Scientist: This site on a heme-binding protein from Pseudomonadota mixes exposed hydrophobic side chains with charges of both signs. How does a nanobody cover the greasy parts without burying a charge that has no partner?

The target sequence is MELPTKKVLTLEAAKAAMAACEATANRNGWKVVIAIVDDGGHAILVQRLDGTQWSSIDTALGKARAAIAWKRPTRLLEEMVNTGRTSFLSVPGPFAFLQGAVPVETGGQVIGAIGVSGVKASDDEIVAIAGAAVIT

The starting nanobody is QLQLVESGGGLVQAGGSLRLSCTASGSTSDMGWFRQGPGKEREFVAVIYRLGDRTEYVDSVKGRFTISRDNAKNTLYLQMNSLKSEDTAVYYCAASRSEYRTLKYWGKGTRVTVSS

Computed backbone of the complex, before any changes:
Amino acid sequence: MELPTKKVLTLEAAKAAMAACEATANRNGWKVVIAIVDDGGHAILVQRLDGTQWSSIDTALGKARAAIAWKRPTRLLEEMVNTGRTSFLSVPGPFAFLQGAVPVETGGQVIGAIGVSGVKASDDEIVAIAGAAVIT
Amino acid sequence: QLQLVESGGGLVQAGGSLRLSCTASGSTSDMGWFRQGPGKEREFVAVIYRLGDRTEYVDSVKGRFTISRDNAKNTLYLQMNSLKSEDTAVYYCAASRSEYRTLKYWGKGTRVTVSS
Repeated sequence: MELPTKKVLTLEAAKAAMAACEATANRNGWKVVIAIVDDGGHAILVQRLDGTQWSSIDTALGKARAAIAWKRPTRLLEEMVNTGRTSFLSVPGPFAFLQGAVPVETGGQVIGAIGVSGVKASDDEIVAIAGAAVIT
Repeated sequence: QLQLVESGGGLVQAGGSLRLSCTASGSTSDMGWFRQGPGKEREFVAVIYRLGDRTEYVDSVKGRFTISRDNAKNTLYLQMNSLKSEDTAVYYCAASRSEYRTLKYWGKGTRVTVSS
């Protein structure tokens, strides 16, 4: 039996993605928490920019976990709930089904996710997109 | 394997307009524009989602730039109005092949220079 291999989101890669997130947030004056998780949903890095409300800490992590758990932008998960599938909210786990997180991928494999919270959900997502774009 | 080719860059005076195009060699899902100014990091500009029904912009370009797409032609556009010297950059087209994935395919870029 041959098992597949997987690529790993390293701390070095996560630092590069985090730098792009932070630069994007700072350029726009957005005060956010940025969370980067591995393919198991476990935190690699969490940065809270000064002035961000603390409720954004667990929210950013919850968004990142949802993005990796469903391997898609959490915008799509939020849309599902908002268009009527409210039973989705009963899924157990520490998830935030809110726009602001995207998966990170390389070579066709999803290797982690970036979740952002602190400002308007679409602006949170812009920060996440900017960070994910660093990983090729 | 997806190839993206930008065009429409050039020299333009401040206050002017320019339209960038990006043609994809195959089907795409979400598409967007990034830019890299001289000595700066690449930065997000705008994204348009697969259905063309949602767009997002960085604050510095809102009201001046319009992202759009023609899915029949596999082409992404960026209409840039009221250009400023800080808009001077190489503009990169980016795309995903799935709505579940982020923008990871990149073009070679097209240069935009805004002169005062």

Colleague: We can compare replacements one at a time, each against the best so far, the working design. All structures and effects here are model predictions, untested by experiment. Numbering is sequential along each chain and follows no antibody scheme.

Scientist: Binder Tyr100 rests against target Arg72 and Leu76. Judge the Y100R mutant: does predicted binding drop?

Colleague: No, it climbs, and Y100R enters the working design. Arg100 still touches target Arg72, but loses Leu76 and brings two positive charges together. These contacts don't explain the gain.

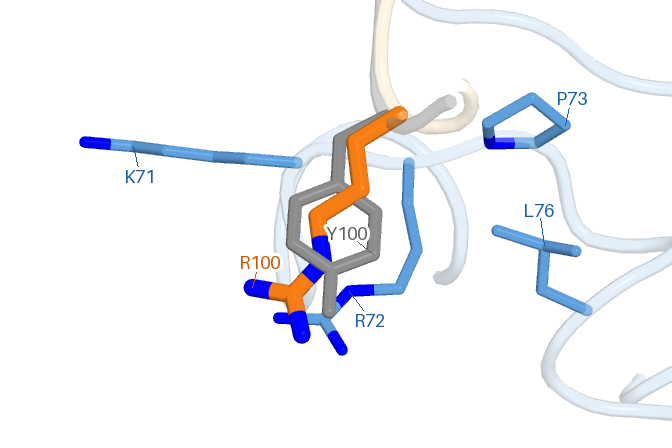
Y100R near target Arg72 and Leu76, with the old side chain gray, the new one orange and target residues blue. These views use one predicted model apiece and draw its polar contacts as dashes; the text counts only contacts that most of the models share.

Scientist: Binder Tyr49 lies against target Arg75 and hydrogen-bonds to target Glu125. Can Y49E out-bind the working design?

Colleague: No, it is predicted to fall far short. No reliable bound arrangement emerges. Plausibly, removing the ring and placing an acid near target Glu125 are both costly.

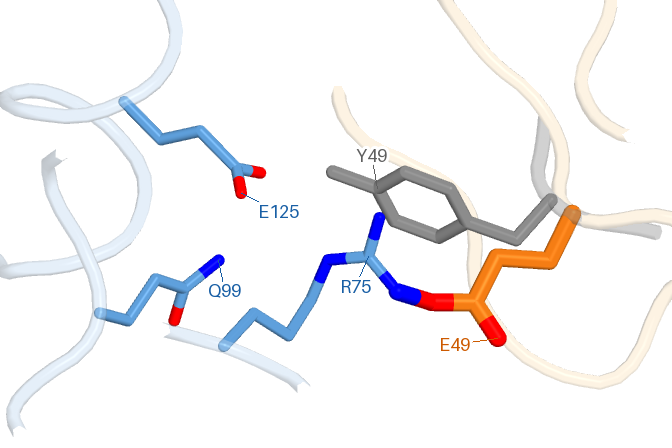
Y49E with target Arg75, Gln99 and Glu125.

Scientist: Binder Arg100 touches the similarly charged target Arg72. Relative to the working design, is R100E a tighter or a looser binder?

Colleague: Far looser, by prediction. The model cannot place this mutant with confidence, so there are no contacts to explain why. A nearby positive charge is evidently no guarantee that an acid will suit.

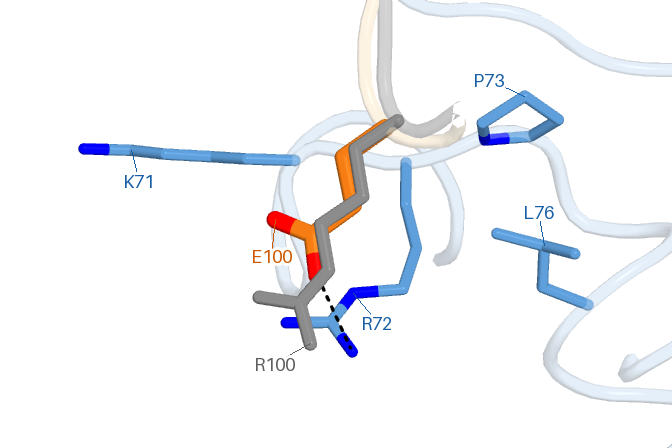
R100E with target Lys71, Arg72, Pro73 and Leu76.

Scientist: Binder Arg101 forms a salt bridge with target Glu105, touches target Val110 and hydrogen-bonds to the backbone of target Lys71. Does R101H hold on more tightly?

Colleague: Seemingly not; its predicted grip loosens greatly. His101 touches and hydrogen-bonds to target Glu105, but the salt bridge and the other two contacts go, and hydrogen bonds elsewhere rearrange. Histidine, shorter and mostly neutral, probably lacks the reach and charge needed.

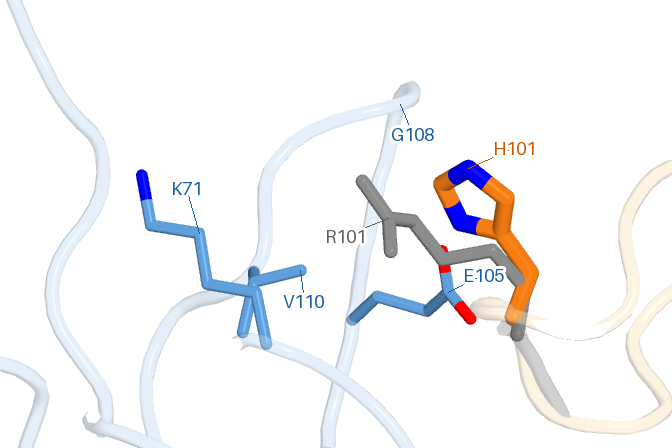
R101H with target Lys71, Glu105 and Val110.

Scientist: Binder Tyr49 meets target Arg75 and offers its hydroxyl to target Glu125. If we make Y49F, do we lose affinity?

Colleague: No, we gain a great deal in the model, and Y49F joins the working design. Phe49 keeps target Arg75 and adds target Ile129, while binder Glu56 switches its hydrogen bond from target Ser122 to Gln99. The hydroxyl may cost more to strip of water than its hydrogen bond repays.

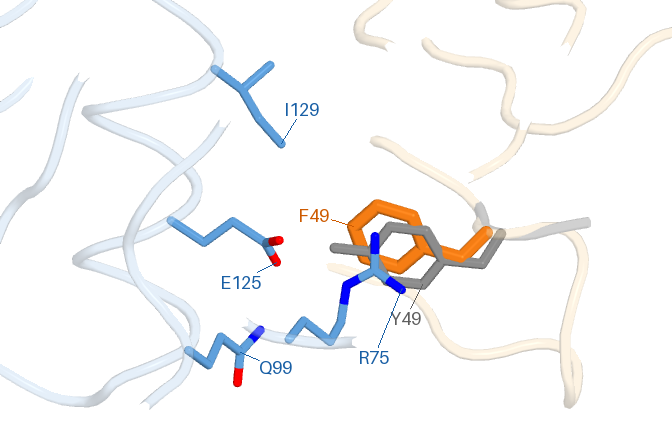
Y49F with target Arg75, Gln99, Glu125 and Ile129.

Scientist: Binder Glu56 now hydrogen-bonds to target Gln99, touches target Ser122 and Ile126, and sits near target Glu125. Is the interaction likely to be reinforced by E56L?

Colleague: Yes, likely reinforced, according to the prediction, so E56L is carried forward. Leu56 lies against target Ser122, Glu125 and Ile126. Trading charge repulsion for nonpolar contact apparently outweighs the lost hydrogen bond, along with binder Asp59's lost contacts to target Asn28 and Trp30.

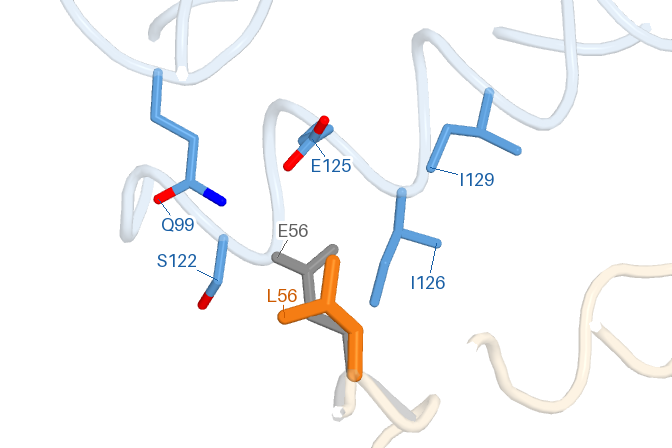
E56L with target Gln99, Ser122, Glu125 and Ile126.

Scientist: Binder Arg54 only grazes target Arg75 and Gln99. Judge R54T: does binding drop?

Colleague: No, predicted binding holds steady, and the working design keeps Arg54. Thr54 makes no lasting target contact, and a few contacts shift elsewhere. The arginine probably contributes little here.

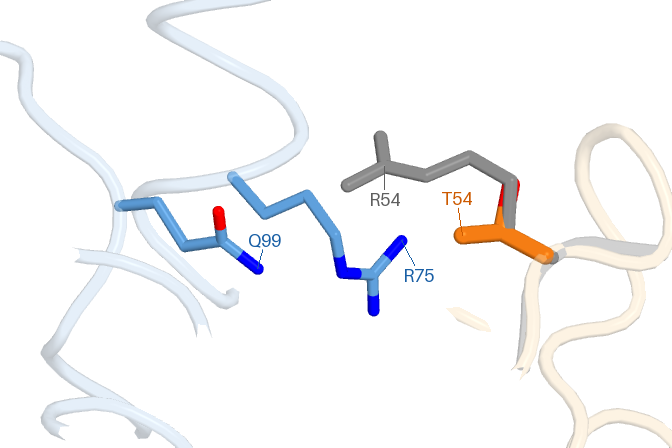
R54T with target Arg75 and Gln99.

Scientist: Binder Phe49 sits against target Arg75 and Ile129. Can F49D out-bind the working design?

Colleague: No, its computed binding falls far short. Asp49 has no stable target contact, not even with Arg75, and binder Arg100 moves from target Arg72 to Glu105. A short acid presumably cannot replace the ring's nonpolar surface.

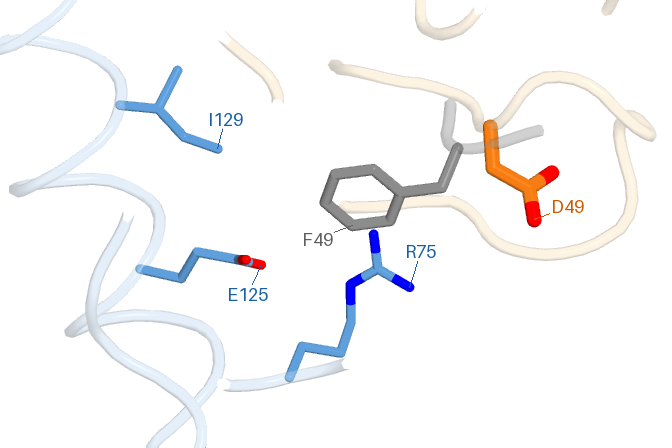
F49D with target Arg75, Glu125 and Ile129.

Scientist: F49I puts a branched hydrophobic side chain where that ring meets target Arg75 and Ile129. Is this mutant tighter or looser?

Colleague: Much looser, the model says. Ile49 keeps target Arg75 but misses Ile129, and binder Leu56 loses touch with target Glu125. Hydrophobicity alone seems insufficient without the shape and reach.

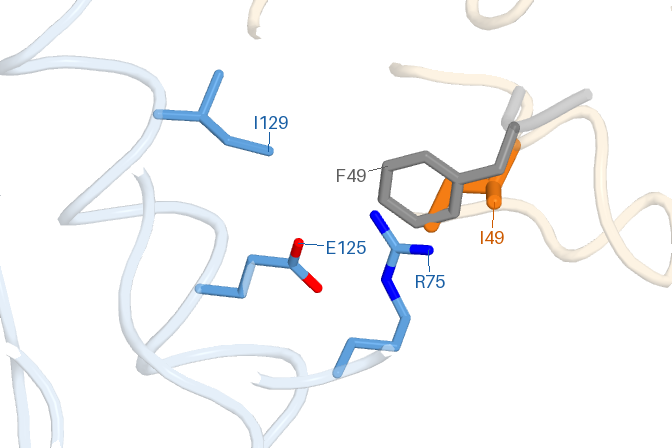
F49I with target Arg75, Glu125 and Ile129.

Scientist: Binder Arg101 lies against target Glu105 and pairs with its charge. Does R101L hold the target more tightly?

Colleague: Seemingly not; its modelled grip loosens. Leu101 settles instead against target Pro73, Val102, Glu125 and Ile129, while binder Phe49 loses that isoleucine. Binder Arg100 leaves target Arg72 and takes over the salt bridge to Glu105. That may cushion the loss, but the new packing seems to come at the expense of existing contacts.

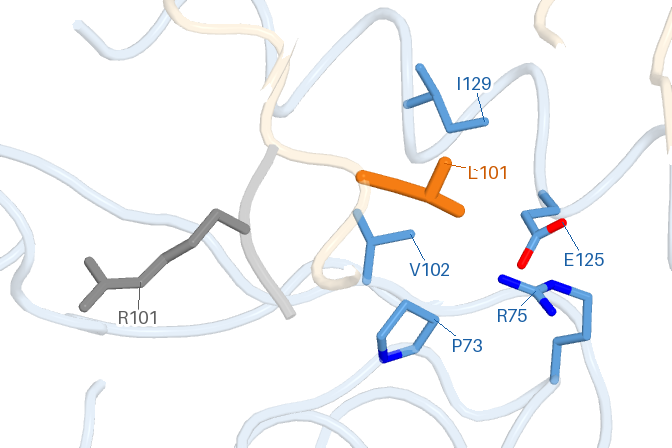
R101L with target Pro73, Val102, Glu125 and Ile129, the old binder overlaid on the new pose.

Scientist: Binder Leu56 touches target Ser122, Glu125 and Ile126. If we make L56W, do we lose affinity?

Colleague: Yes, predicted affinity falls steeply. The mutant finds no trustworthy placement. My inference is that tryptophan is too bulky for a space that accommodates leucine.

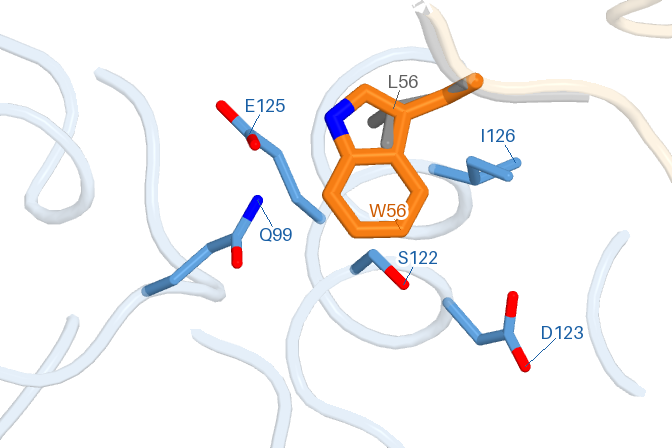
L56W overlaid on the earlier design's pose, with target Ser122, Glu125 and Ile126.

Scientist: Binder Arg54 still brushes target Arg75 and Gln99. Is R54L likely to reinforce the interaction?

Colleague: No, the prediction leaves it about as is, and Arg54 stays. Leu54 only skims target Arg75. With arginine, threonine and leucine faring alike, this position looks peripheral.

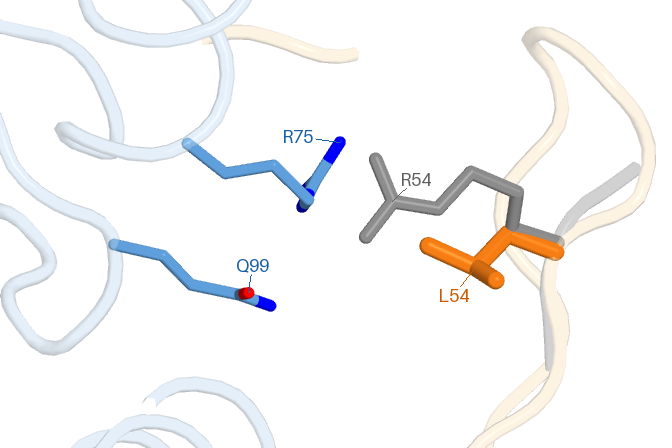
R54L with target Arg75 and Gln99.

Scientist: Binder Arg100 leans on target Arg72. Judge R100Y, which restores the starting residue: does binding drop?

Colleague: No, it holds steady in the model, so Arg100 remains. Tyr100 touches target Arg72 and Leu76, and binder Lys104 trades a hydrogen bond to target Glu105's backbone for a salt bridge with that residue. Arginine's earlier advantage doesn't show here, perhaps because binder positions 49 and 56 have since changed.

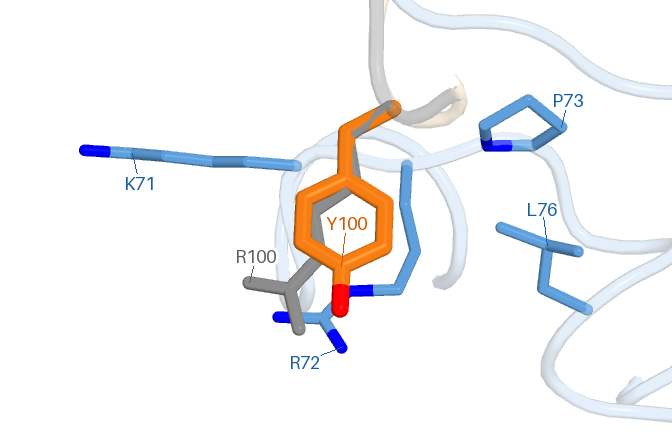
R100Y with target Arg72 and Leu76.

Scientist: R100H puts a small ring where binder Arg100 meets target Arg72. Can it out-bind the working design?

Colleague: No, it ties in predicted binding and isn't adopted. His100 still touches target Arg72. Removing the like-charge pairing brings no gain, which suggests that pairing costs little.

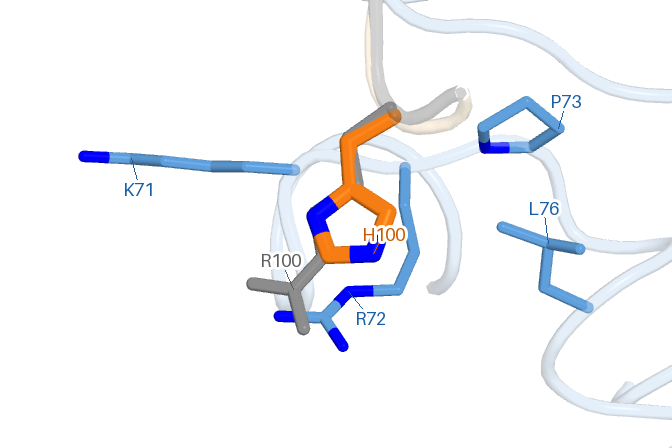
R100H with target Lys71, Arg72, Pro73 and Leu76.

Scientist: Binder Glu99 makes only glancing contact with target Pro73 and Leu76. Is E99P a tighter or a looser binder?

Colleague: Neither; computed affinity roughly matches the working design, which keeps Glu99. Pro99 grazes the same two residues. The loop appears to tolerate both losing the charge and stiffening the backbone.

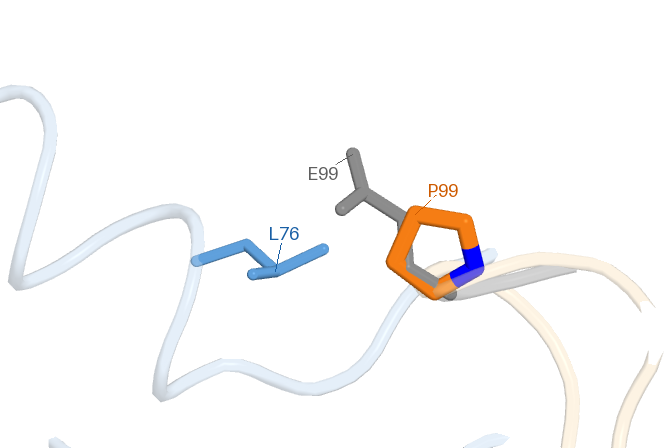
E99P with target Leu76.

Scientist: F49M swaps the binder's ring against target Arg75 and Ile129 for a flexible nonpolar chain. Does this mutant hold on more tightly?

Colleague: Seemingly not; its expected grip loosens sharply. Met49 touches target Arg75 but not Ile129, and binder Val58 loses target Asn28. A salt bridge gained between binder Asp30 and target Arg75 doesn't compensate. Methionine probably lacks the flat, rigid face that suits this spot.

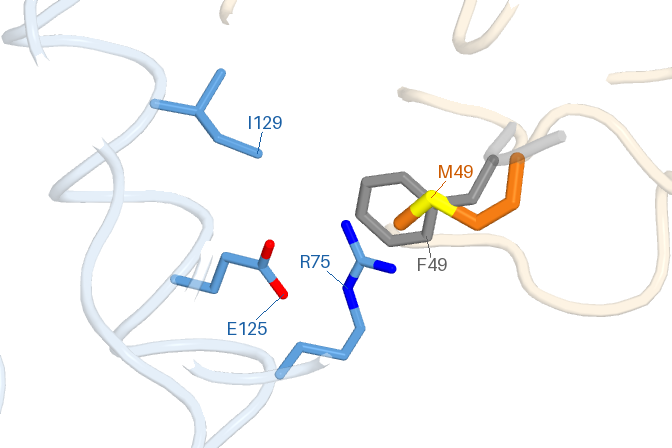
F49M with target Arg75, Glu125 and Ile129.

Scientist: Binder Glu99 hardly reaches target Pro73 and Leu76. If we make E99W, do we lose affinity?

Colleague: Yes, modelled affinity falls. Trp99 does settle against target Leu76, but binder Val58 parts from target Asn28. The large ring may shift the binder's seating, so a contact gained locally need not help overall.

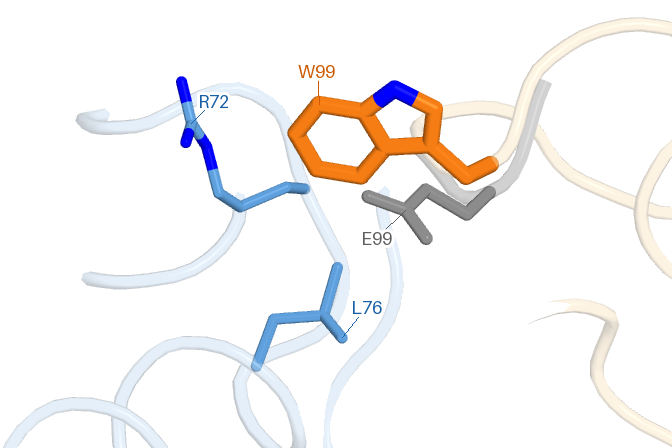
E99W with target Arg72 and Leu76.

Scientist: Binder Phe49 spans target Arg75 and Ile129. Is the interaction likely to be reinforced by F49S?

Colleague: No, it is predicted to be severely undermined. Ser49 keeps no steady hold on the target, and binder Val58 again loses target Asn28. Serine is probably too small and polar to fill the ring's place.

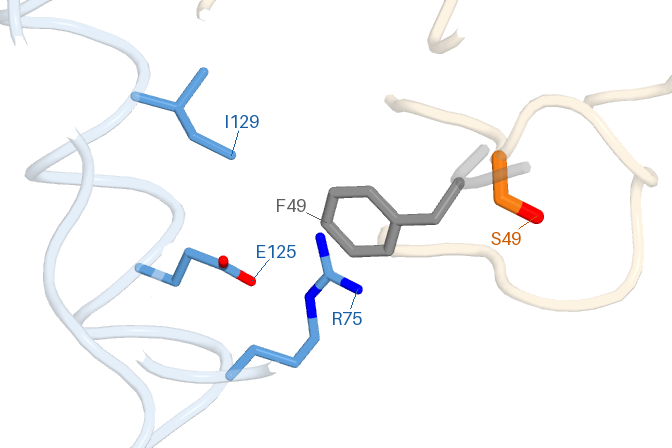
F49S with target Arg75, Glu125 and Ile129.

Scientist: Which design comes out best overall?

Colleague: The one carrying Y49F+E56L+Y100R. Its predicted binding is far better than the start's, and its interface is modelled with confidence.

Its sequence is QLQLVESGGGLVQAGGSLRLSCTASGSTSDMGWFRQGPGKEREFVAVIFRLGDRTLYVDSVKGRFTISRDNAKNTLYLQMNSLKSEDTAVYYCAASRSERRTLKYWGKGTRVTVSS

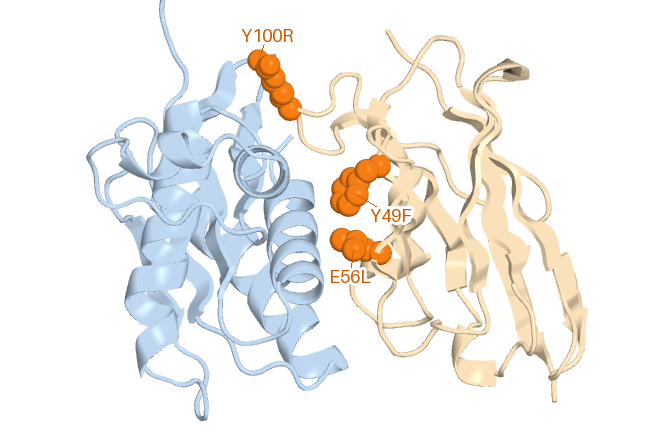
The whole final complex, with the target pale blue, the binder pale orange and side chains that differ from the start as orange spheres.

Scientist: So what does this target want from a binder?

Colleague: The predictions favor well-fitted nonpolar side chains against the target helix bearing Glu125, Ile126 and Ile129. At binder position 49 that means phenylalanine, reaching both target Arg75 and Ile129. Tyrosine, isoleucine, methionine, serine and both acids fare much worse. At binder position 56, leucine does better than glutamate and far better than tryptophan. They also favor arginine at binder position 101, paired with target Glu105.

Around these, binder Phe44 covers target Ile126 and Ile129, binder Phe34 and Trp106 meet target Ala133, and binder Thr102 rests on target Val102, Pro103 and Ala132. Binder Glu43 pairs with target Arg27, and binder Lys104 hydrogen-bonds to the target backbone. None of those is varied, so their individual worth is unknown.

Scientist: Where is there freedom, and what should a designer avoid?

Colleague: In the predictions, binder position 54 accepts arginine, threonine or leucine. Position 99 accepts glutamate or proline, and position 100 accepts arginine, tyrosine or histidine once Phe49 and Leu56 are present. The predictions argue against acids at binder positions 49, 56 and 100, even with a target arginine beside 49 and 100. They also disfavor tryptophan at 56 or 99, and giving up Arg101 for histidine or leucine.